Researcher: The target is the antirepressor protein C-terminal domain-containing protein from Enterobacterales, and the binder is a 90-residue minibinder.
Target sequence: MISKLQFNQLAEQVRLYETRLTELEQVITTMQRKHSIPEGMSPLTTLAAEMGLSTSKAELLARNCGVLVVRQGNQLIVNESRYREAATIVIKGSKRKIGSKYWYHPLIGKFIMTGRAPK
Starting binder sequence: SMKFMIEQILDNFPDNKKVQAAKKALKEADTVEEKLNIMKNAAKALAEAGLATKILDISKDALDQAKESELMDMIRIGKALIKGIKEANS

Co-folded model of the target and the binder:
């Protein structure tokens, strides 16, 4: 017996994918029109360095928080304000054991903060 | 090409008769609109067979694997696929 919950889950999956396609189309159209990084987006590596995260952890953070990640050539770009908002929440929710240099958050796992983010 | 990308998606359903008919029709398609309509009708048939979640997941994976030059075409394919699923549920 197919439940109402199972049907609603399919509808939600369709809605989320349709939203993703629409947002991606807008980003690509802007990039093709301007041949540059769209306004409001920034390279992930720049934001990762600013926040003290490795690039791999920064990518994991963006994907797990639903921040759109777009490949442009050999680099990844993200919406800067949404990434900063998500990263702030994750960093504030991270925990460190007394005496350890390692931090932990469920969305990005165990990490060391590298570099220096503004306080 | 769009034809190749649609074929790659449909290759995941080798035992579905309507998918095999769609692949044959795709060989004769001349325009982007014809190819997208074939994708939509194939997705509708797969959704009617209870495979909507599977074809959604395949489309998401294909989009994640797409080259930069292929992204707009994959977006159009994904949108056609969604239309087909919606028609099956209406």
């Amino acid at each position: 017996m197919i439940s109402k919950l199972q049907f609603n889950q399919l509808a939600e999956q369709v809605r989320l994918y349709e939203t993703r396609l629409t947002e991606l189309e807008q980003v690509i159209t802007t990039m093709q029109r301007k041949h540059s990084i769209p306004e409001g987006m920034s390279p992930l590596t720049t934001l990762a360095a600013e926040m003290g995260l490795s690039t791999s952890k920064a990518e994991l953070l963006a994907r797990n928080c639903g921040v759109l990640v777009v490949r442009q050539g050999n680099q990844l770009i993200v919406n800067e304000s949404r990434y900063r908002e998500a990263a702030t929440i994750v960093i504030k929710g991270s925990k460190r054991k007394i005496g350890s240099k390692y931090w932990y958050h469920p969305l990005i796992g165990k990490f060391i903060m590298t570099g220096r983010a503004p306080k | 090409s769009m034809k190749f990308m649609i074929e790659q998606i449909l290759d995941n359903f080798p035992d579905n008769k309507k998918v095999q008919a769609a692949k044959k029709a795709l060989k004769e398609a001349d325009t982007v609109e014809e190819k997208l309509n074939i994708m939509k009708n194939a997705a509708k048939a797969l959704a009617e067979a209870g495979l909507a979640t599977k074809i959604l997941d395949i489309s998401k994976d294909a989009l994640d694997q797409a080259k930069e030059s292929e992204l707009m075409d994959m977006i159009r394919i994904g949108k056609a696929l969604i239309k087909g699923i919606k028609e099956a549920n209406s």
How does the starting design sit?

Modeller: Two binder helices, 4 and 5, lie along a long target helix. From helix 4, L56, S59 and K60 gather around target Y17, L63 rests against target L24, and D64 forms a salt bridge with target R20. From helix 5, I75 fills a spot between target L21, L24 and E25, while K79 and K86 pair with target E25 and E18. At one end, the E68 side chain H-bonds to the backbone of target G73, beside a strand. All of this, structures and outcomes alike, is computed; no assay stands behind it.

Researcher: Then that design is the first baseline. Take the double mutant M72K, K79I, both edits on helix 5.

Modeller: It is predicted to destabilize the complex strongly, so the baseline stays. M72 lies over target E25 and I28, and K79 holds a salt bridge with target E25. The mutant has no reliably modelled pose, so its new contacts can't be read. A likely factor is charge: K79I removes the partner of target E25.

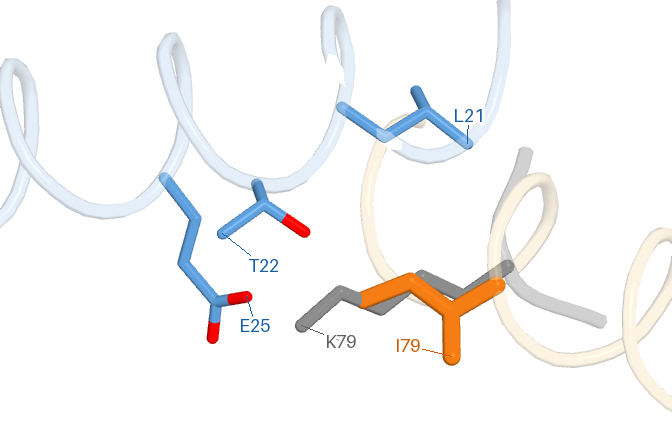
K79I in close-up, old side chain gray and new one orange, with target L21, T22 and E25 in blue. Here and below, any dashes link polar atoms that lie close in one sampled model; only those that persist from model to model count as bonds in the text.

Researcher: On helix 4, what about L56N with K60F?

Modeller: This mutant, too, is predicted to destabilize the complex strongly, and the baseline is kept. Both original side chains lean on target Y17. The prediction settles on no trustworthy placement for the mutant. Perhaps polar N56 is a poor replacement for a greasy leucine against that aromatic ring, but the two edits can't be separated.

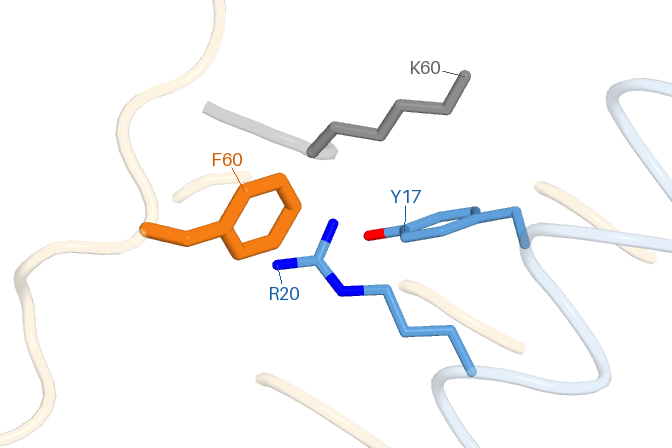
K60F laid onto the earlier design's pose, with target Y17 and R20.

Researcher: I85F, near the end of helix 5?

Modeller: Little changes: the complex is predicted to be about as stable as before, and the baseline stands. I85 only grazes target V14, whereas F85 rests fully against it. L56, L63 and E68 also pick up contacts, with target Q13, Y17 and Q72. The contacts don't explain why these gains bring no predicted benefit.

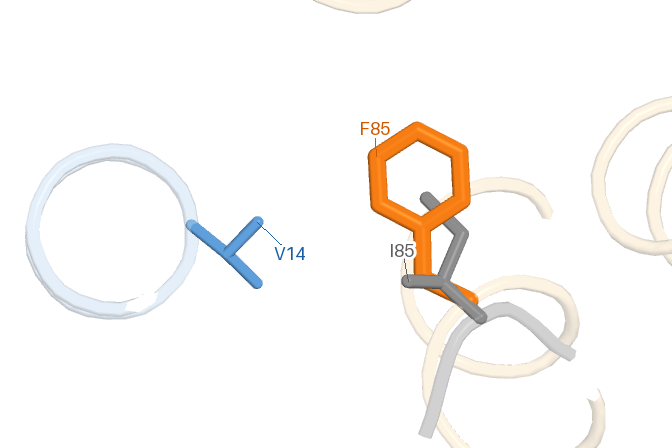
I85F in close-up, with target V14.

Researcher: And K86H, one position further along?

Modeller: Again the predicted stability is roughly level, and the edit isn't carried forward. K86 has a salt bridge with target E18; H86 merely brushes E18 and V14. Histidine is often uncharged, which fits the lost pairing. L56 gains contact with target Q13 and V14, which may offset that loss.

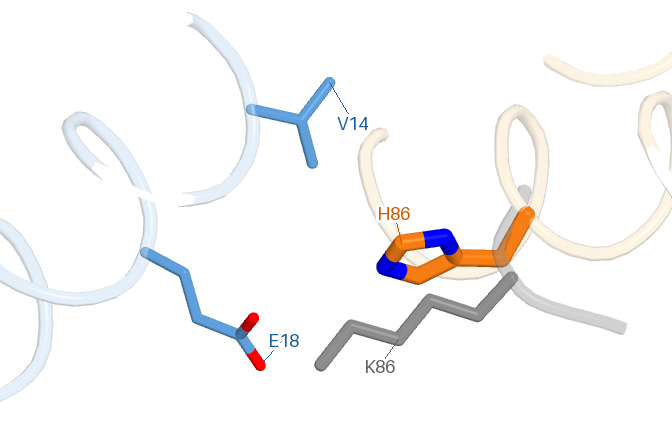
K86H in close-up, with target V14 and E18.

Researcher: Now a mutant that touches both helices: L63Q on helix 4 and I75G on helix 5.

Modeller: That pair is predicted to destabilize the complex strongly; the baseline holds. L63 covers target L24, and I75 nestles among target L21, L24 and E25. No dependable pose emerges for the mutant. The probable reason is lost greasy surface, since glutamine is polar and glycine has no side chain to offer.

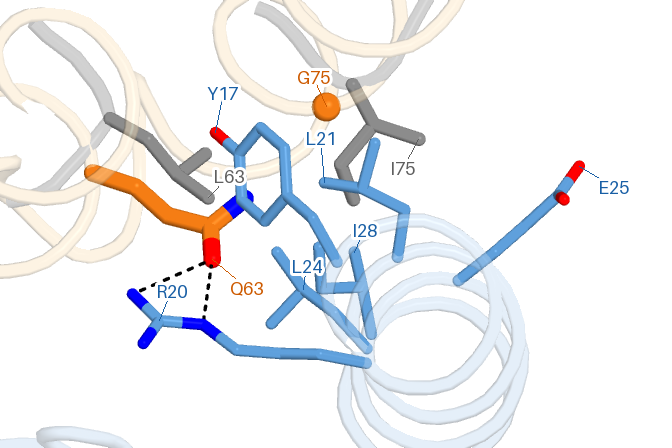
L63Q and I75G in close-up, with target Y17, R20, L21, L24, E25 and I28.

Researcher: What if I75 becomes proline, paired with T53E on helix 4?

Modeller: T53E with I75P is predicted to be strongly destabilizing as well, so neither edit is kept. T53 has only slight contact with target L10 and Q13, while I75 has the fuller contacts just described. The mutant's pose is too uncertain to interpret. Proline tends to break helices, which probably matters at position 75, though T53E isn't tested alone.

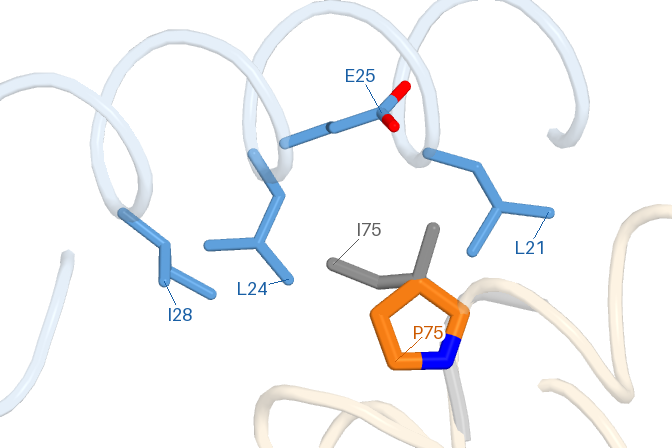
I75P laid onto the earlier design's pose, with target L21, L24, E25 and I28.

Researcher: Next, K23R on helix 2 together with L71Q on helix 5.

Modeller: This mutant is predicted to stabilize the complex, and both edits enter the baseline. Residue 23 has no steady target contact before or after. L71 touches target I28; Q71 keeps that contact, lies against target R71 and H-bonds through its side chain to that residue's backbone. The A66 backbone also gains an H-bond to target R71, D64 reaches target R63, and E68 meets target Q72. Glutamine's polarity plausibly suits the strand edge, but the pair was scored together.

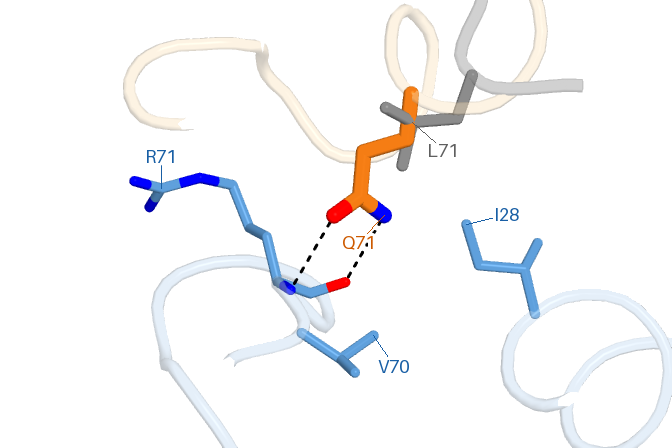
L71Q in close-up, with target I28, V70 and R71.

Researcher: From that new baseline, G78P in the middle of helix 5?

Modeller: G78P alone is predicted to destabilize the complex strongly, and the baseline is unchanged. G78 makes only light contact with target Y17 and L21, so there is little interface to lose directly. With proline, the model finds no pose it can trust. The likelier problem is the helix itself, which proline tends to disrupt.

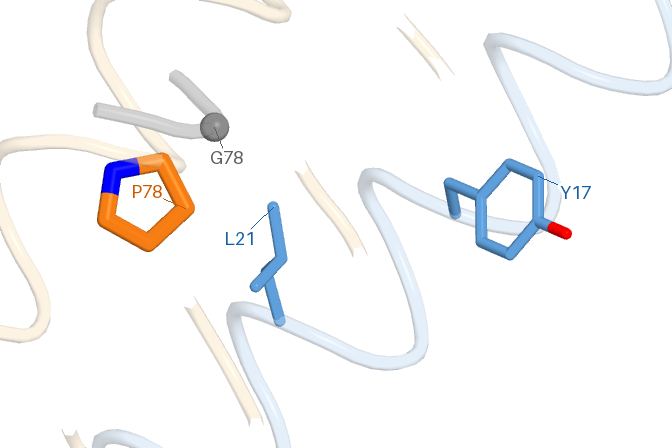
G78P in close-up, with target Y17 and L21.

Researcher: L56M on helix 4?

Modeller: The complex is predicted to be about equally stable, so L56 remains. L56 sits on target Y17; M56 does too, and also reaches target Q13 and V14, while K86 gains contact with V14. Both side chains are nonpolar, which may be why the swap is tolerated. The extra contacts bring no clear predicted gain.

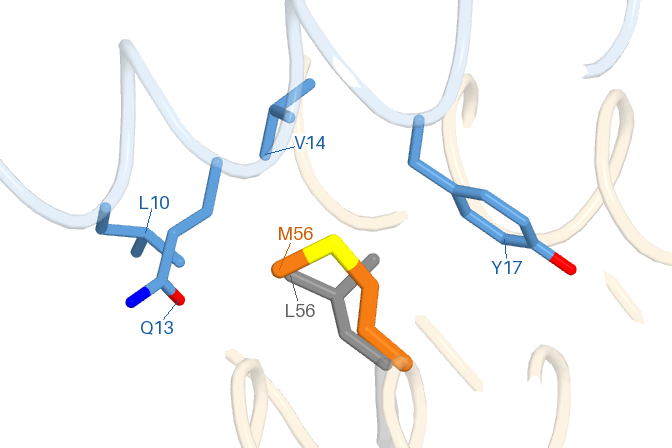
L56M in close-up, with target L10, Q13, V14 and Y17.

Researcher: K60R, one turn along the same helix?

Modeller: As a single edit, K60R is predicted to stabilize the complex, and it joins the baseline. Both K60 and R60 lie against target Y17. Around them, L63 now touches Y17 as well, and the D64 backbone gains an H-bond to target R71. Arginine keeps the positive charge but has a broader, flatter end, which may suit an aromatic neighbour.

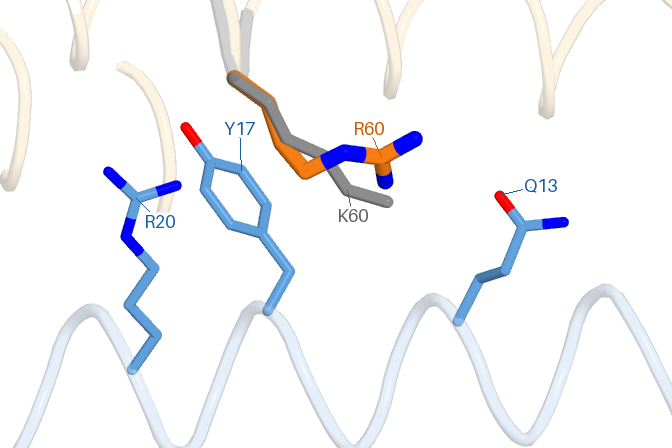
K60R in close-up, with target Q13, Y17 and R20.

Researcher: With Q71 now in the baseline, try Q71R plus I75M.

Modeller: The mutant is predicted to destabilize the complex strongly, and both original residues stay. Q71 bridges target I28 and R71, and I75 still occupies its place by target L21, L24 and E25. Nothing reliable can be said about the new pose. One plausible cause is repulsion, because Q71R puts a positive charge near target R71.

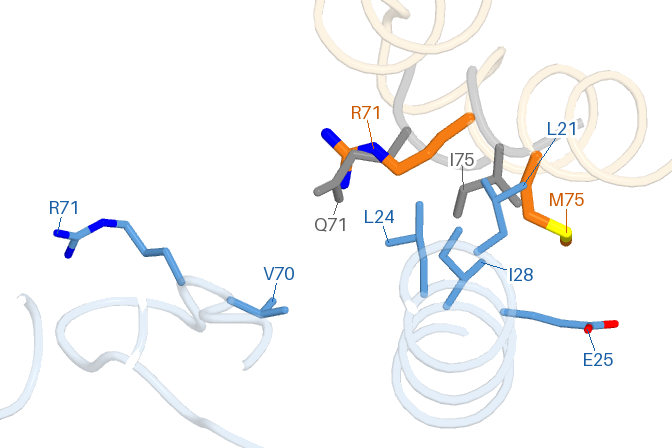
Q71R and I75M in close-up, with target L21, L24, E25, I28, V70 and R71.

Researcher: D64N on helix 4 with I75Q on helix 5?

Modeller: Strong destabilization is predicted here too, leaving the baseline as it was. D64 forms salt bridges with target R20 and R63, and its backbone H-bonds to target R71. I75 keeps its greasy contacts. The mutant isn't placed with confidence. D64N removes the negative charge facing two arginines, a probable cost, but I75Q may contribute just as much.

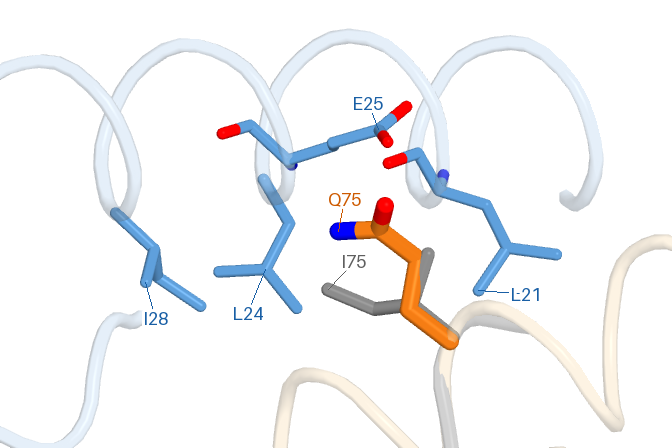
I75Q laid onto the earlier design's pose, with target L21, L24, E25 and I28.

Researcher: E68R and Q71N, both facing the strand end?

Modeller: They are predicted to destabilize the complex strongly, so E68 and Q71 remain. E68 rests on target Q72 and H-bonds through its side chain to the backbone of target G73; Q71 does likewise with the backbone of target R71. No firm pose is available for the mutant. N71 is shorter than Q71 and may not reach as well, though E68R is equally suspect.

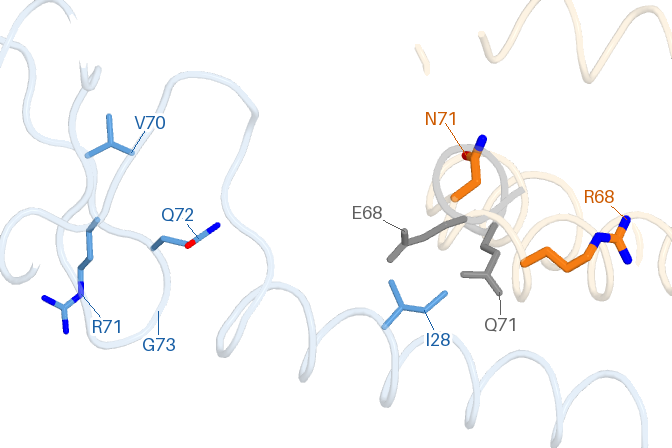
Q71N and E68R in close-up, with target I28, V70, R71, Q72 and G73.

Researcher: M72L with I85W, both on helix 5?

Modeller: This mutant is predicted to stabilize the complex, and both edits are carried forward. I85 only skims target V14; W85 covers target F7, A11 and V14. L72 keeps M72's contact with target I28 but gives up the one with E25. R60 gains an H-bond to target Q13, and A52 loses its contact with target L10. Tryptophan's large aromatic surface is the likeliest contributor, but M72L isn't isolated.

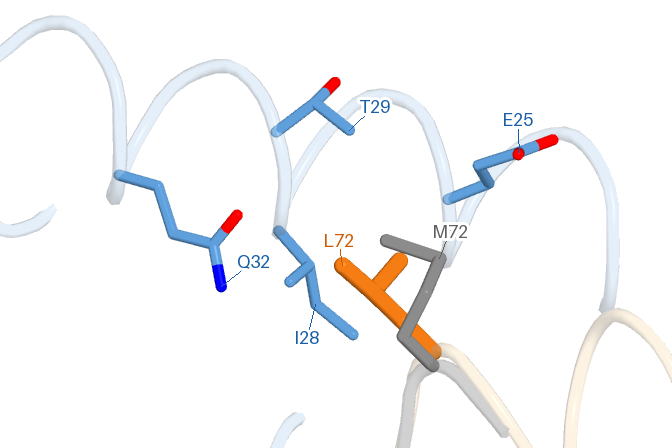
M72L in close-up, with target E25, I28, T29 and Q32.

Researcher: S59W on helix 4 with K79N on helix 5?

Modeller: It is predicted to destabilize the complex strongly; the baseline keeps S59 and K79. S59 H-bonds to target Y17 through both its backbone and its side chain, and K79 pairs with target E25 while touching L21. The mutant's arrangement can't be modelled with confidence. Tryptophan is far bulkier than serine and may crowd this spot, but K79N also removes a charge.

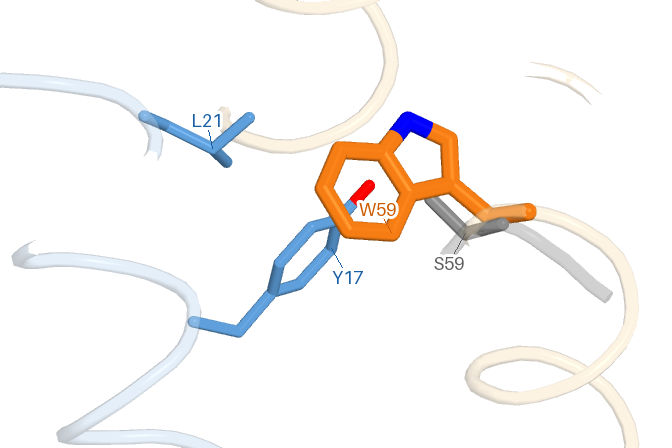
S59W laid onto the earlier design's pose, with target Y17 and L21.

Researcher: Then S59W with a milder partner, I82L?

Modeller: Even so, the mutant is predicted to be strongly destabilizing, and neither edit is kept. This time there is a pose to read. L82 preserves I82's contacts with target V14, Y17 and E18. W59 touches target Y17 and L21 but loses both H-bonds to Y17, and R60 shifts from Q13 towards R63 and V67. The lost H-bonds, which tryptophan's bulk may prevent, are a reasonable explanation.

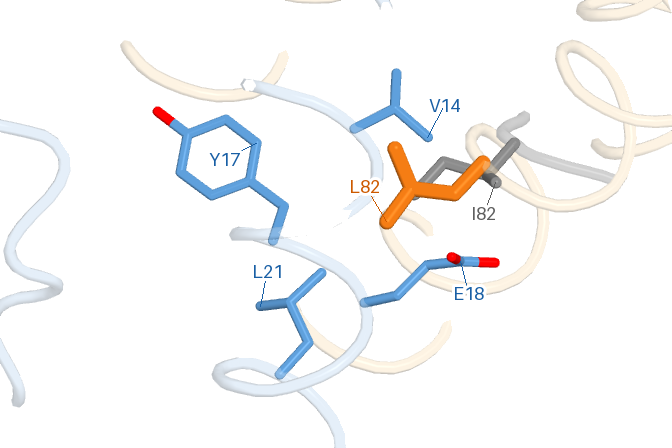
I82L in close-up, with target V14, Y17, E18 and L21.

Researcher: And S59I with Q71T?

Modeller: That mutant is also predicted to destabilize the complex strongly, so the baseline stands. I59 still leans on target Y17 without either H-bond. T71 only skims target I28 and loses its links to target R71. Elsewhere, the D64 salt bridge to target R20 and L63's contact with target L24 disappear. Lost polar contacts at both positions fit the result, but can't be weighed separately.

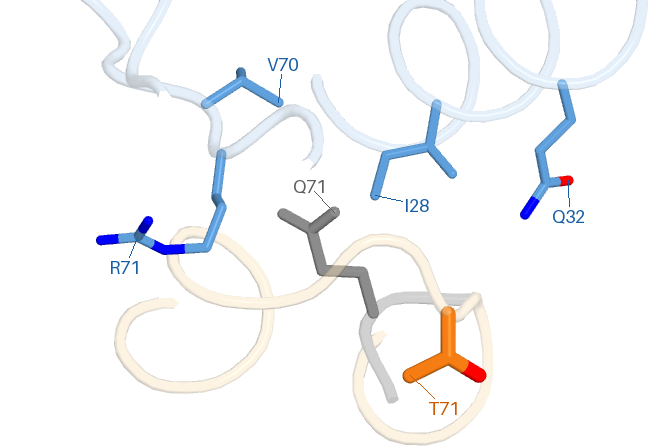
Q71T in close-up, with target I28, Q32, V70 and R71.

Researcher: So which design comes out best overall?

Modeller: The baseline carrying K23R, K60R, L71Q, M72L and I85W. It is predicted to stabilize the complex by a large margin over the starting design, with a confidently modelled interface.
Final binder sequence: SMKFMIEQILDNFPDNKKVQAARKALKEADTVEEKLNIMKNAAKALAEAGLATKILDISRDALDQAKESEQLDMIRIGKALIKGWKEANS

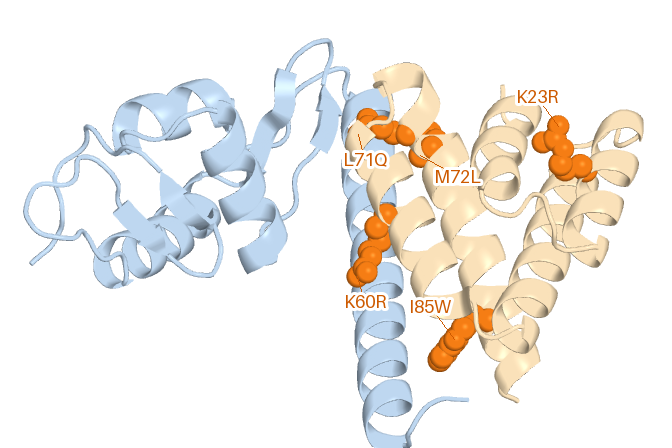
The whole final complex, target pale blue and binder pale orange, with side chains that differ from the start as orange spheres.

Researcher: What does this target want from a binder, then?

Modeller: The predictions favor a greasy core along the target helix. Position 56 accepts leucine or methionine, and L63 and I75 look best left nonpolar. Every I75 replacement fares badly, even methionine, but always alongside another edit. At 85, phenylalanine changes little, while tryptophan appears in a stabilizing pair.

Around that core, they favor matched polar groups: small S59 beside target Y17, arginine at 60, D64 facing target R20 and R63, and E68 and Q71 at the strand end. Of these, only K60R is tested alone. K79 opposite target E25 seems worth keeping, whereas K86's salt bridge looks dispensable, since histidine does about as well.

What to avoid is proline within helix 5, clearest from G78P alone. Bulky replacements at 59 and a positive charge at 71 also look unwise, with the doubt that comes from paired edits.